Designing a minibinder for a bacterial FAS1-like dehydratase domain-containing protein

Picture an exposed beta strand with a patch of helices and loops beside it. This surface belongs to our target, a bacterial FAS1-like dehydratase domain-containing protein, and a 66-residue minibinder covers it. Every structure and binding outcome here comes from computational prediction, with nothing measured.

The target sequence: MARAMNEDERLLMCPENLREGMKLGPIFYVVMPEQVEAFARATANANPLYTSPSERIAPPTMRLQDYGLLIAAHFRGGSGGIHARHRSEFYEPMRVGQTVRTDGRITRTWRKRGKFYFELEYESRDAETEELLVRHAMTAVLLREGAMQ

The starting binder: MSEFEKILLDAVDFILNQPMLPDAEVEIEEEKKKLSNGKYKYSVKIKMKNKDGDKKEYEIKVIGDD

The binder's third strand pairs with the target's strand through backbone hydrogen bonds to Ala84, His86, Ser88 and Phe90, while its first helix lies across the neighboring patch. Each round makes substitutions in the current lead, the best binder so far.

Round one changes phenylalanine 14 to glutamine and glutamate 59 to leucine. On the helix, Phe14 rests against target Phe39, Thr43 and Thr61; on the pairing strand, Glu59 lies against target Arg87. Edited this way, the binder is predicted to bind less strongly. It cannot be placed reliably, but losing an aromatic contact or an acid beside arginine could each hurt.

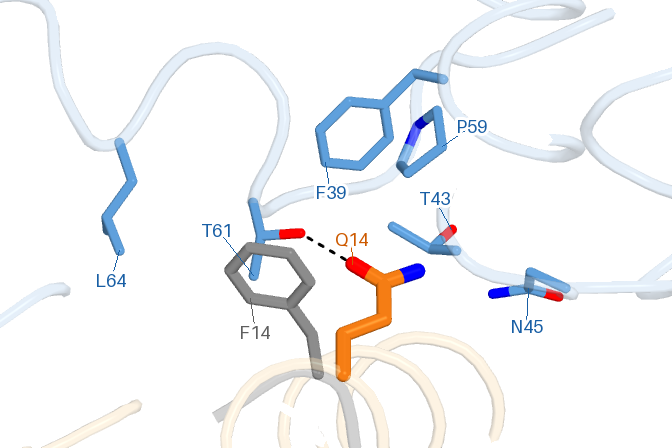
Phenylalanine 14 to glutamine near target Phe39, Thr43 and Thr61, with the old side chain gray, the new one orange and the target's residues blue. The close-ups each come from a single predicted structure, whose polar contacts are dashed; the text follows the consensus of the predictions, so the two can differ.

Round two changes aspartate 10 to tyrosine and lysine 56 to glutamate. The helix's Asp10 hydrogen bonds to target Asn47 and Tyr50, while the strand's Lys56 grazes target His83 and Ala84. Carrying these, the binder is impaired in predicted binding, and its placement is uncertain. A bulky ring may not suit the small acid's polar niche.

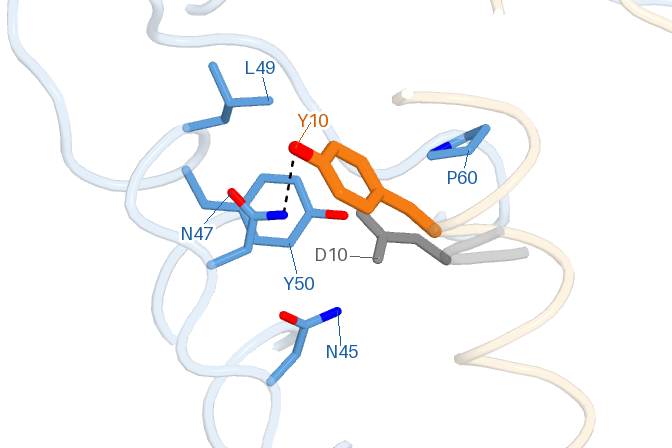
Aspartate 10 to tyrosine near target Asn45, Asn47 and Tyr50.

Round three revisits those same contacts, with aspartate 10 to methionine and lysine 56 to asparagine. In summary, a predicted setback, again without a dependable placement. Methionine cannot reproduce aspartate's hydrogen bonds, which suggests they matter, although position 56 changes both times.

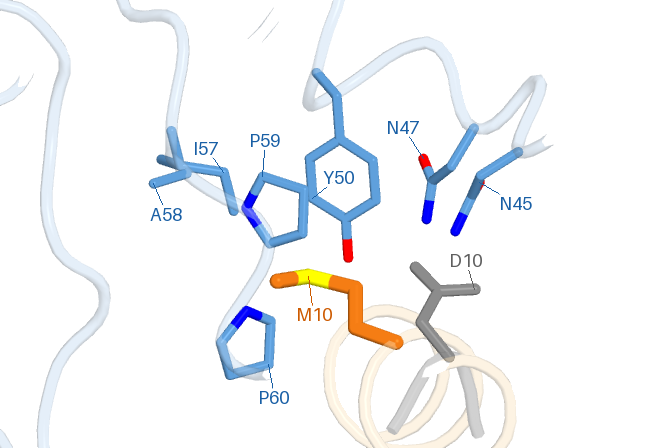
Aspartate 10 to methionine, laid onto the earlier design's pose, near target Asn47 and Tyr50.

Round four changes phenylalanine 14 to tyrosine, facing target Phe39, Thr43 and Thr61, and isoleucine 60 to leucine, on the strand against target Phe90. With these substitutions, the binder is expected to bind about as strongly. Both keep their partners, so similar side chains seem tolerated. The starting design remains the current lead.

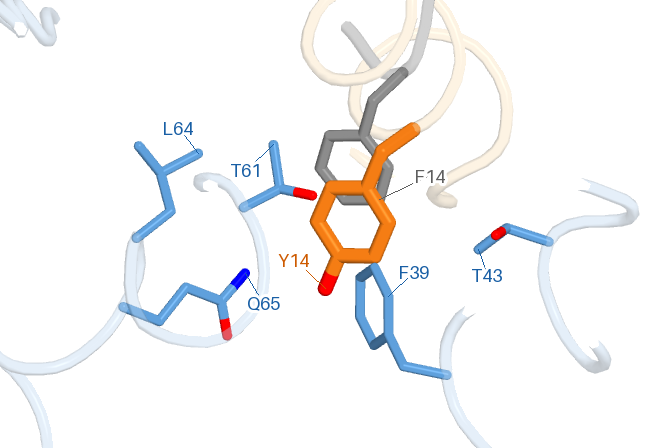
Phenylalanine 14 to tyrosine near target Phe39, Thr43 and Thr61.

Round five changes serine 36 to proline and valine 62 to isoleucine. Ser36 sits in a loop without lasting target contact, while the strand's Val62 meets target Phe90. Carrying both, the binder improves in predicted binding and becomes the current lead. Ile62 still meets Phe90, though binder Asp10 no longer nestles against target Tyr50, nor binder Phe14 against target Thr43. The extra carbon may fill space better, or proline may stiffen the loop.

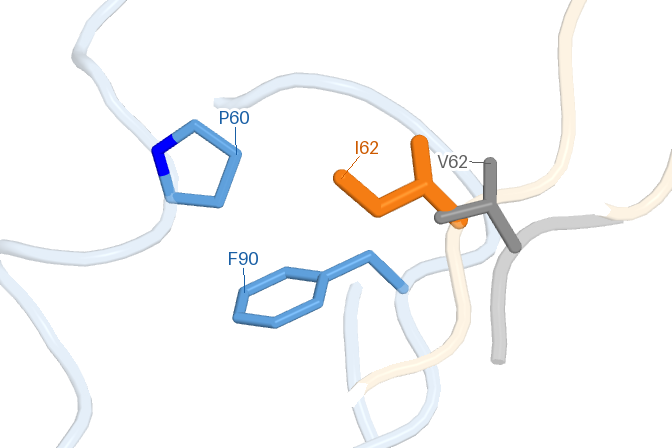
Valine 62 to isoleucine near target Pro60 and Phe90.

Round six changes alanine 11 to proline and glutamate 57 to arginine. The helix's Ala11 brushes target Thr61, and the strand's Glu57 forms a salt bridge with target Arg85. The computed verdict is a setback. Pro11 reaches target Pro60 and Thr61, the contacts lost in round five return, and the strand stays paired. But Arg57 puts a positive charge beside Arg85, and proline can strain a helix; either could outweigh the gains.

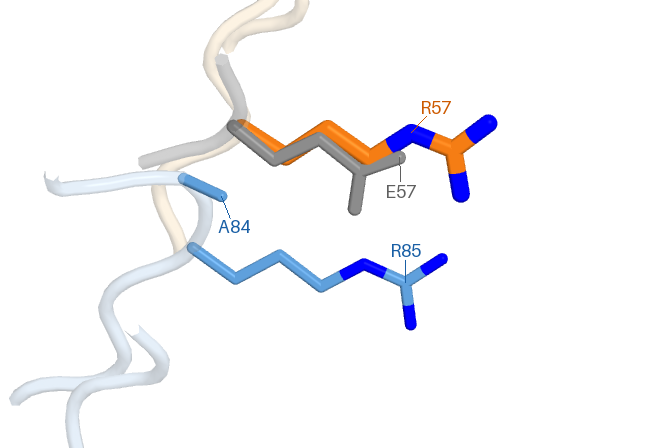
Glutamate 57 to arginine near target Ala84 and Arg85.

Round seven changes alanine 11 to glycine, beside target Thr61, and lysine 61 to glutamate, on the strand against target Glu89. So edited, the binder is predicted to bind less strongly, and no reliable arrangement emerges. Glycine may loosen the helix, and the new acid may repel Glu89.

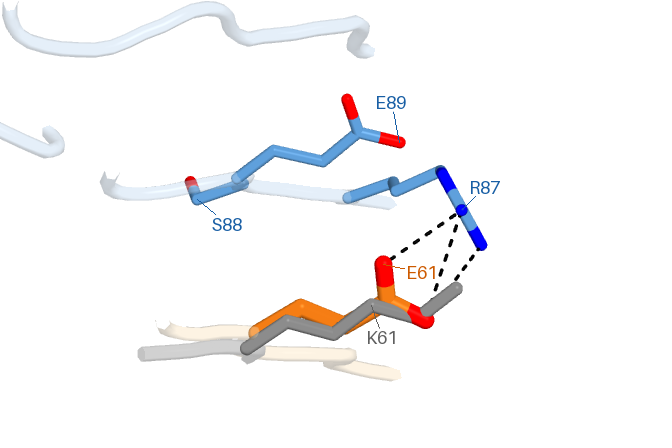
Lysine 61 to glutamate near target Arg87, Ser88 and Glu89.

Round eight changes alanine 11 to valine and methionine 20 to glutamine. Ala11 only skims target Thr61, and Met20, in a loop, has no regular target partner. With this pair, modelled binding improves, giving a new current lead. Val11 settles against target Pro60 and Thr61, plausibly offering the contacts proline made without its strain, although Gln20 may contribute.

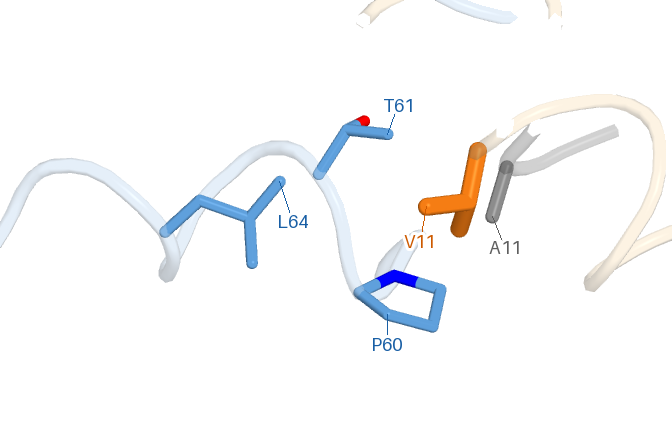
Alanine 11 to valine near target Pro60, Thr61 and Leu64.

Round nine changes isoleucine 7 to tyrosine, isoleucine 15 to tyrosine and isoleucine 62 to phenylalanine. On the helix, Ile7 touches target Leu49 and Pro60, and Ile15 grazes target Leu64; Ile62 meets target Phe90. In sum, a large predicted setback. Yet Tyr7 reaches target Tyr50, Ile57, Pro60 and Pro93, Tyr15 meets target Leu64 and hydrogen bonds to His86, and binder Phe62 and Val11 both touch Phe90. These contacts don't explain the loss; perhaps the added rings crowd the fold.

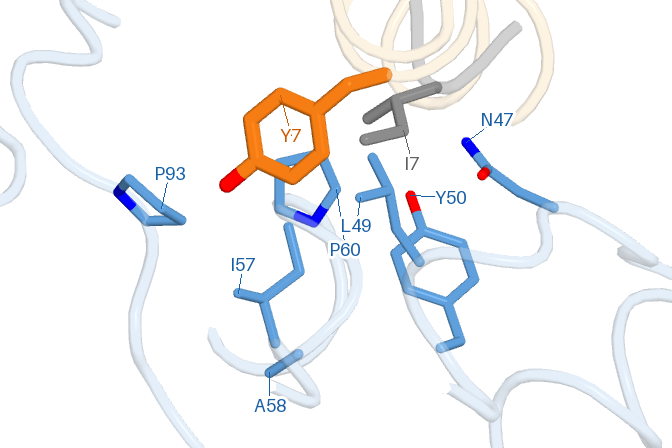
Isoleucine 7 to tyrosine near target Leu49, Tyr50, Ile57 and Pro60.

Round ten changes glutamate 3 to arginine, lysine 6 to arginine and isoleucine 60 to proline. Early in the helix, Glu3 leans on target Leu49 and Lys6 brushes target Asn47; Ile60 meets target Phe90. This binder is predicted to bind far less strongly. Arg6 lies more fully against Asn47, and binder Phe14 regains target Thr43, but positions 3 and 60 keep only glancing contacts, and binder Lys39 loses a salt bridge to target Glu92. Proline is a likely culprit, since it tends to distort strands.

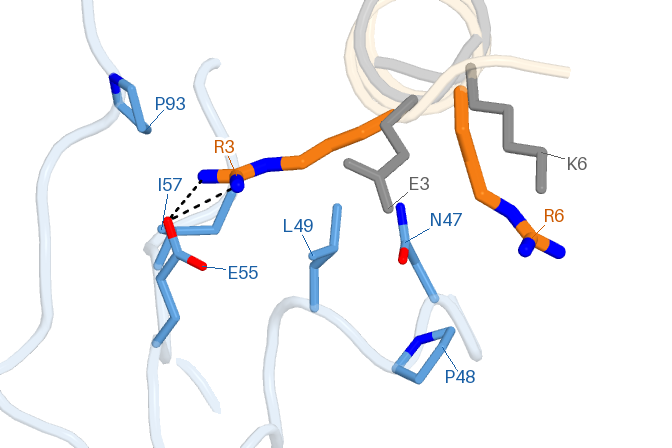
Glutamate 3 to arginine and lysine 6 to arginine near target Asn47 and Leu49, with the old binder laid onto the new pose.

Round eleven changes glutamate 3 to aspartate, phenylalanine 14 to tryptophan and tyrosine 58 to tryptophan. Glu3 touches target Leu49, Phe14 now touches target Thr61 and Leu64, and the strand's Tyr58 touches target His86. Carrying all three, the binder improves in computed binding and becomes the current lead. Those contacts persist, and Trp58 adds target His83. Broader rings may cover the surface better, though no substitution is tested alone.

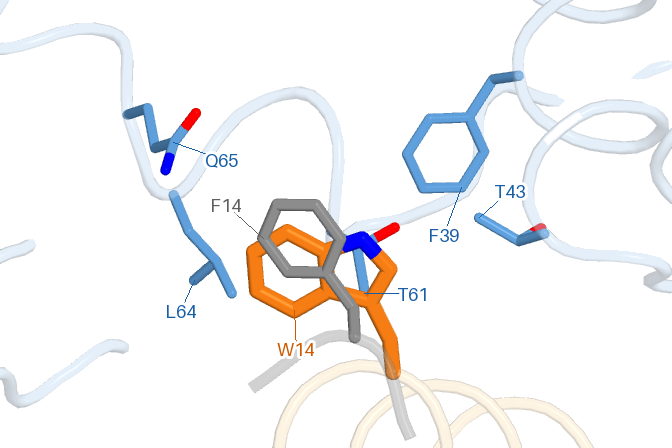
Phenylalanine 14 to tryptophan near target Thr61, Leu64 and Gln65.

Round twelve changes glutamate 5 to aspartate and leucine 9 to glutamine on the helix, and glutamate 30 to isoleucine on the first strand. None consistently touches the target. The predicted result is a neutral change, so the current lead stands. The replacements also stay clear of the target, which may be why.

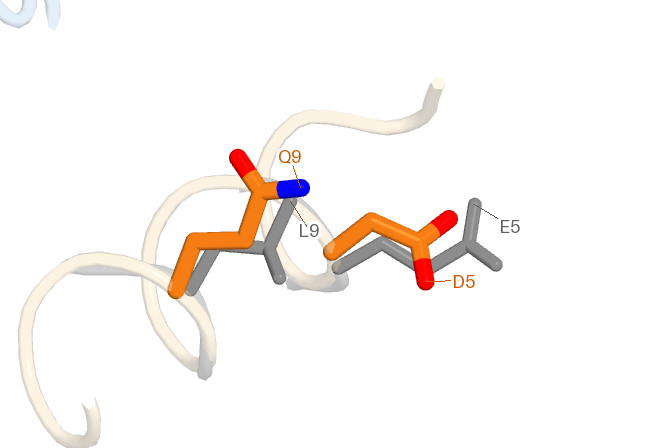
Glutamate 5 to aspartate and leucine 9 to glutamine, with no target residue close enough to draw.

Round thirteen changes isoleucine 63 to phenylalanine. This strand residue makes a backbone hydrogen bond with target Phe90 and rests on Tyr91. The edited binder is expected to bind about as strongly, and is not kept. Both contacts survive, while binder Lys61 gains a salt bridge to target Glu89 and binder Val11 loses target Pro60. Either hydrophobic side chain seems to serve.

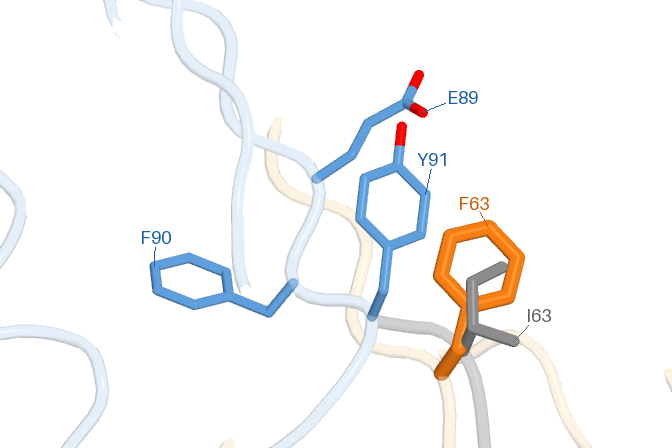
Isoleucine 63 to phenylalanine near target Glu89, Phe90 and Tyr91.

Round fourteen changes lysine 6 to serine and tryptophan 14 to lysine. Lys6 skims target Asn47, while Trp14 covers target Thr61 and Leu64. Carrying these, the binder is greatly impaired in predicted binding. Ser6 still skims Asn47, but Lys14 keeps only Thr61. A flexible, charged chain probably makes a poor stand-in for a ring against leucine.

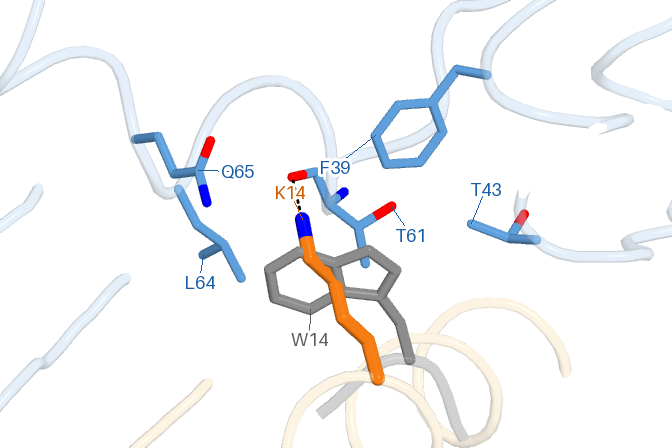
Tryptophan 14 to lysine near target Thr61, Leu64 and Gln65.

Round fifteen changes only leucine 9 to glutamine, at a helix position with no sustained target contact. In short, a predicted improvement, and a new current lead. Gln9 finds no target partner either, so contacts don't explain it. A polar side chain may suit this spot, with the other substitutions in round twelve perhaps masking the benefit.

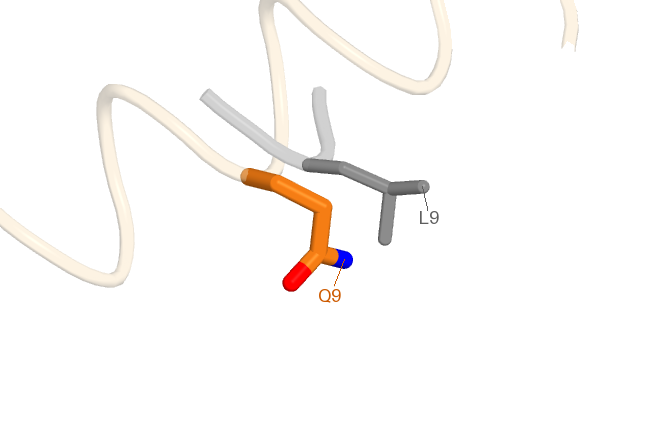
Leucine 9 to glutamine, with no target residue near enough to show.

Round sixteen changes aspartate 3 to lysine, against target Leu49, and isoleucine 63 to phenylalanine, against target Tyr91. So edited, the binder is predicted to bind about as strongly, and the current lead stays. Both positions keep their contacts, and binder Lys61 again bridges to target Glu89. Charge at position 3 appears to matter little.

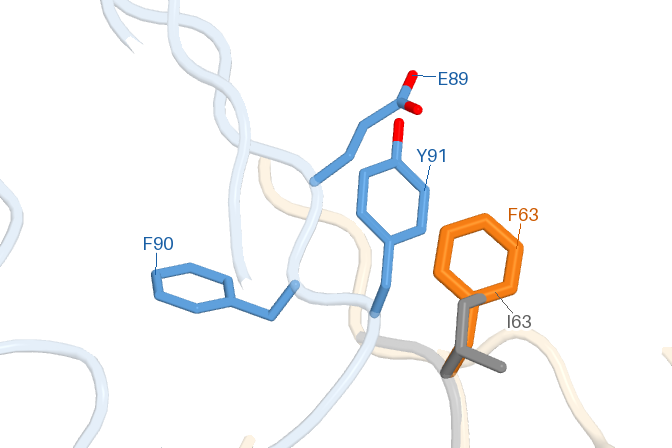
Isoleucine 63 to phenylalanine beside target Glu89, Phe90 and Tyr91.

The best design is therefore that of round fifteen, predicted to bind far better than the start, with a confidently modelled interface. It carries forward Asp3, Gln9, Val11, Trp14, Gln20, Pro36, Trp58 and Ile62.

Its sequence: MSDFEKILQDVVDWILNQPQLPDAEVEIEEEKKKLPNGKYKYSVKIKMKNKDGDKKEWEIKIIGDD

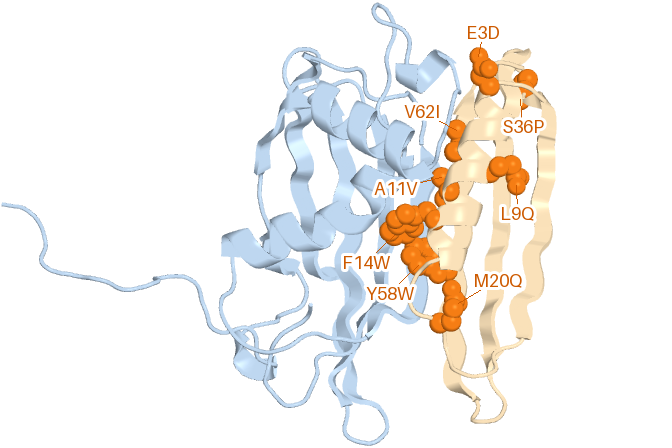
The whole final complex, with the target pale blue, the binder pale orange and side chains that differ from the start as orange spheres.

So what does this target want? Remembering that most substitutions come in groups, the predictions favor an unbroken binder strand from 57 to 63, paired with the target's. Along it, they favor acids at 57 and 59 facing target Arg85 and Arg87, lysine at 61 facing target Glu89, and a broad ring at 58 over target His83 and His86. Aliphatic side chains at 60 and 62 suit target Phe90, and either isoleucine or phenylalanine at 63 suits target Tyr91.

On the helix, they favor isoleucine at 7 and valine at 11 around target Pro60, aspartate at 10 hydrogen bonding to target Tyr50 and a nearby asparagine, and a large aromatic at 14 over target Thr61 and Leu64. Away from the interface, they prefer glutamine to leucine at 9. They disfavor designs with proline in the helix or pairing strand, glycine at 11, like charges facing across the strands, glutamine or lysine at 14, or rings added together at 7, 15 and 62.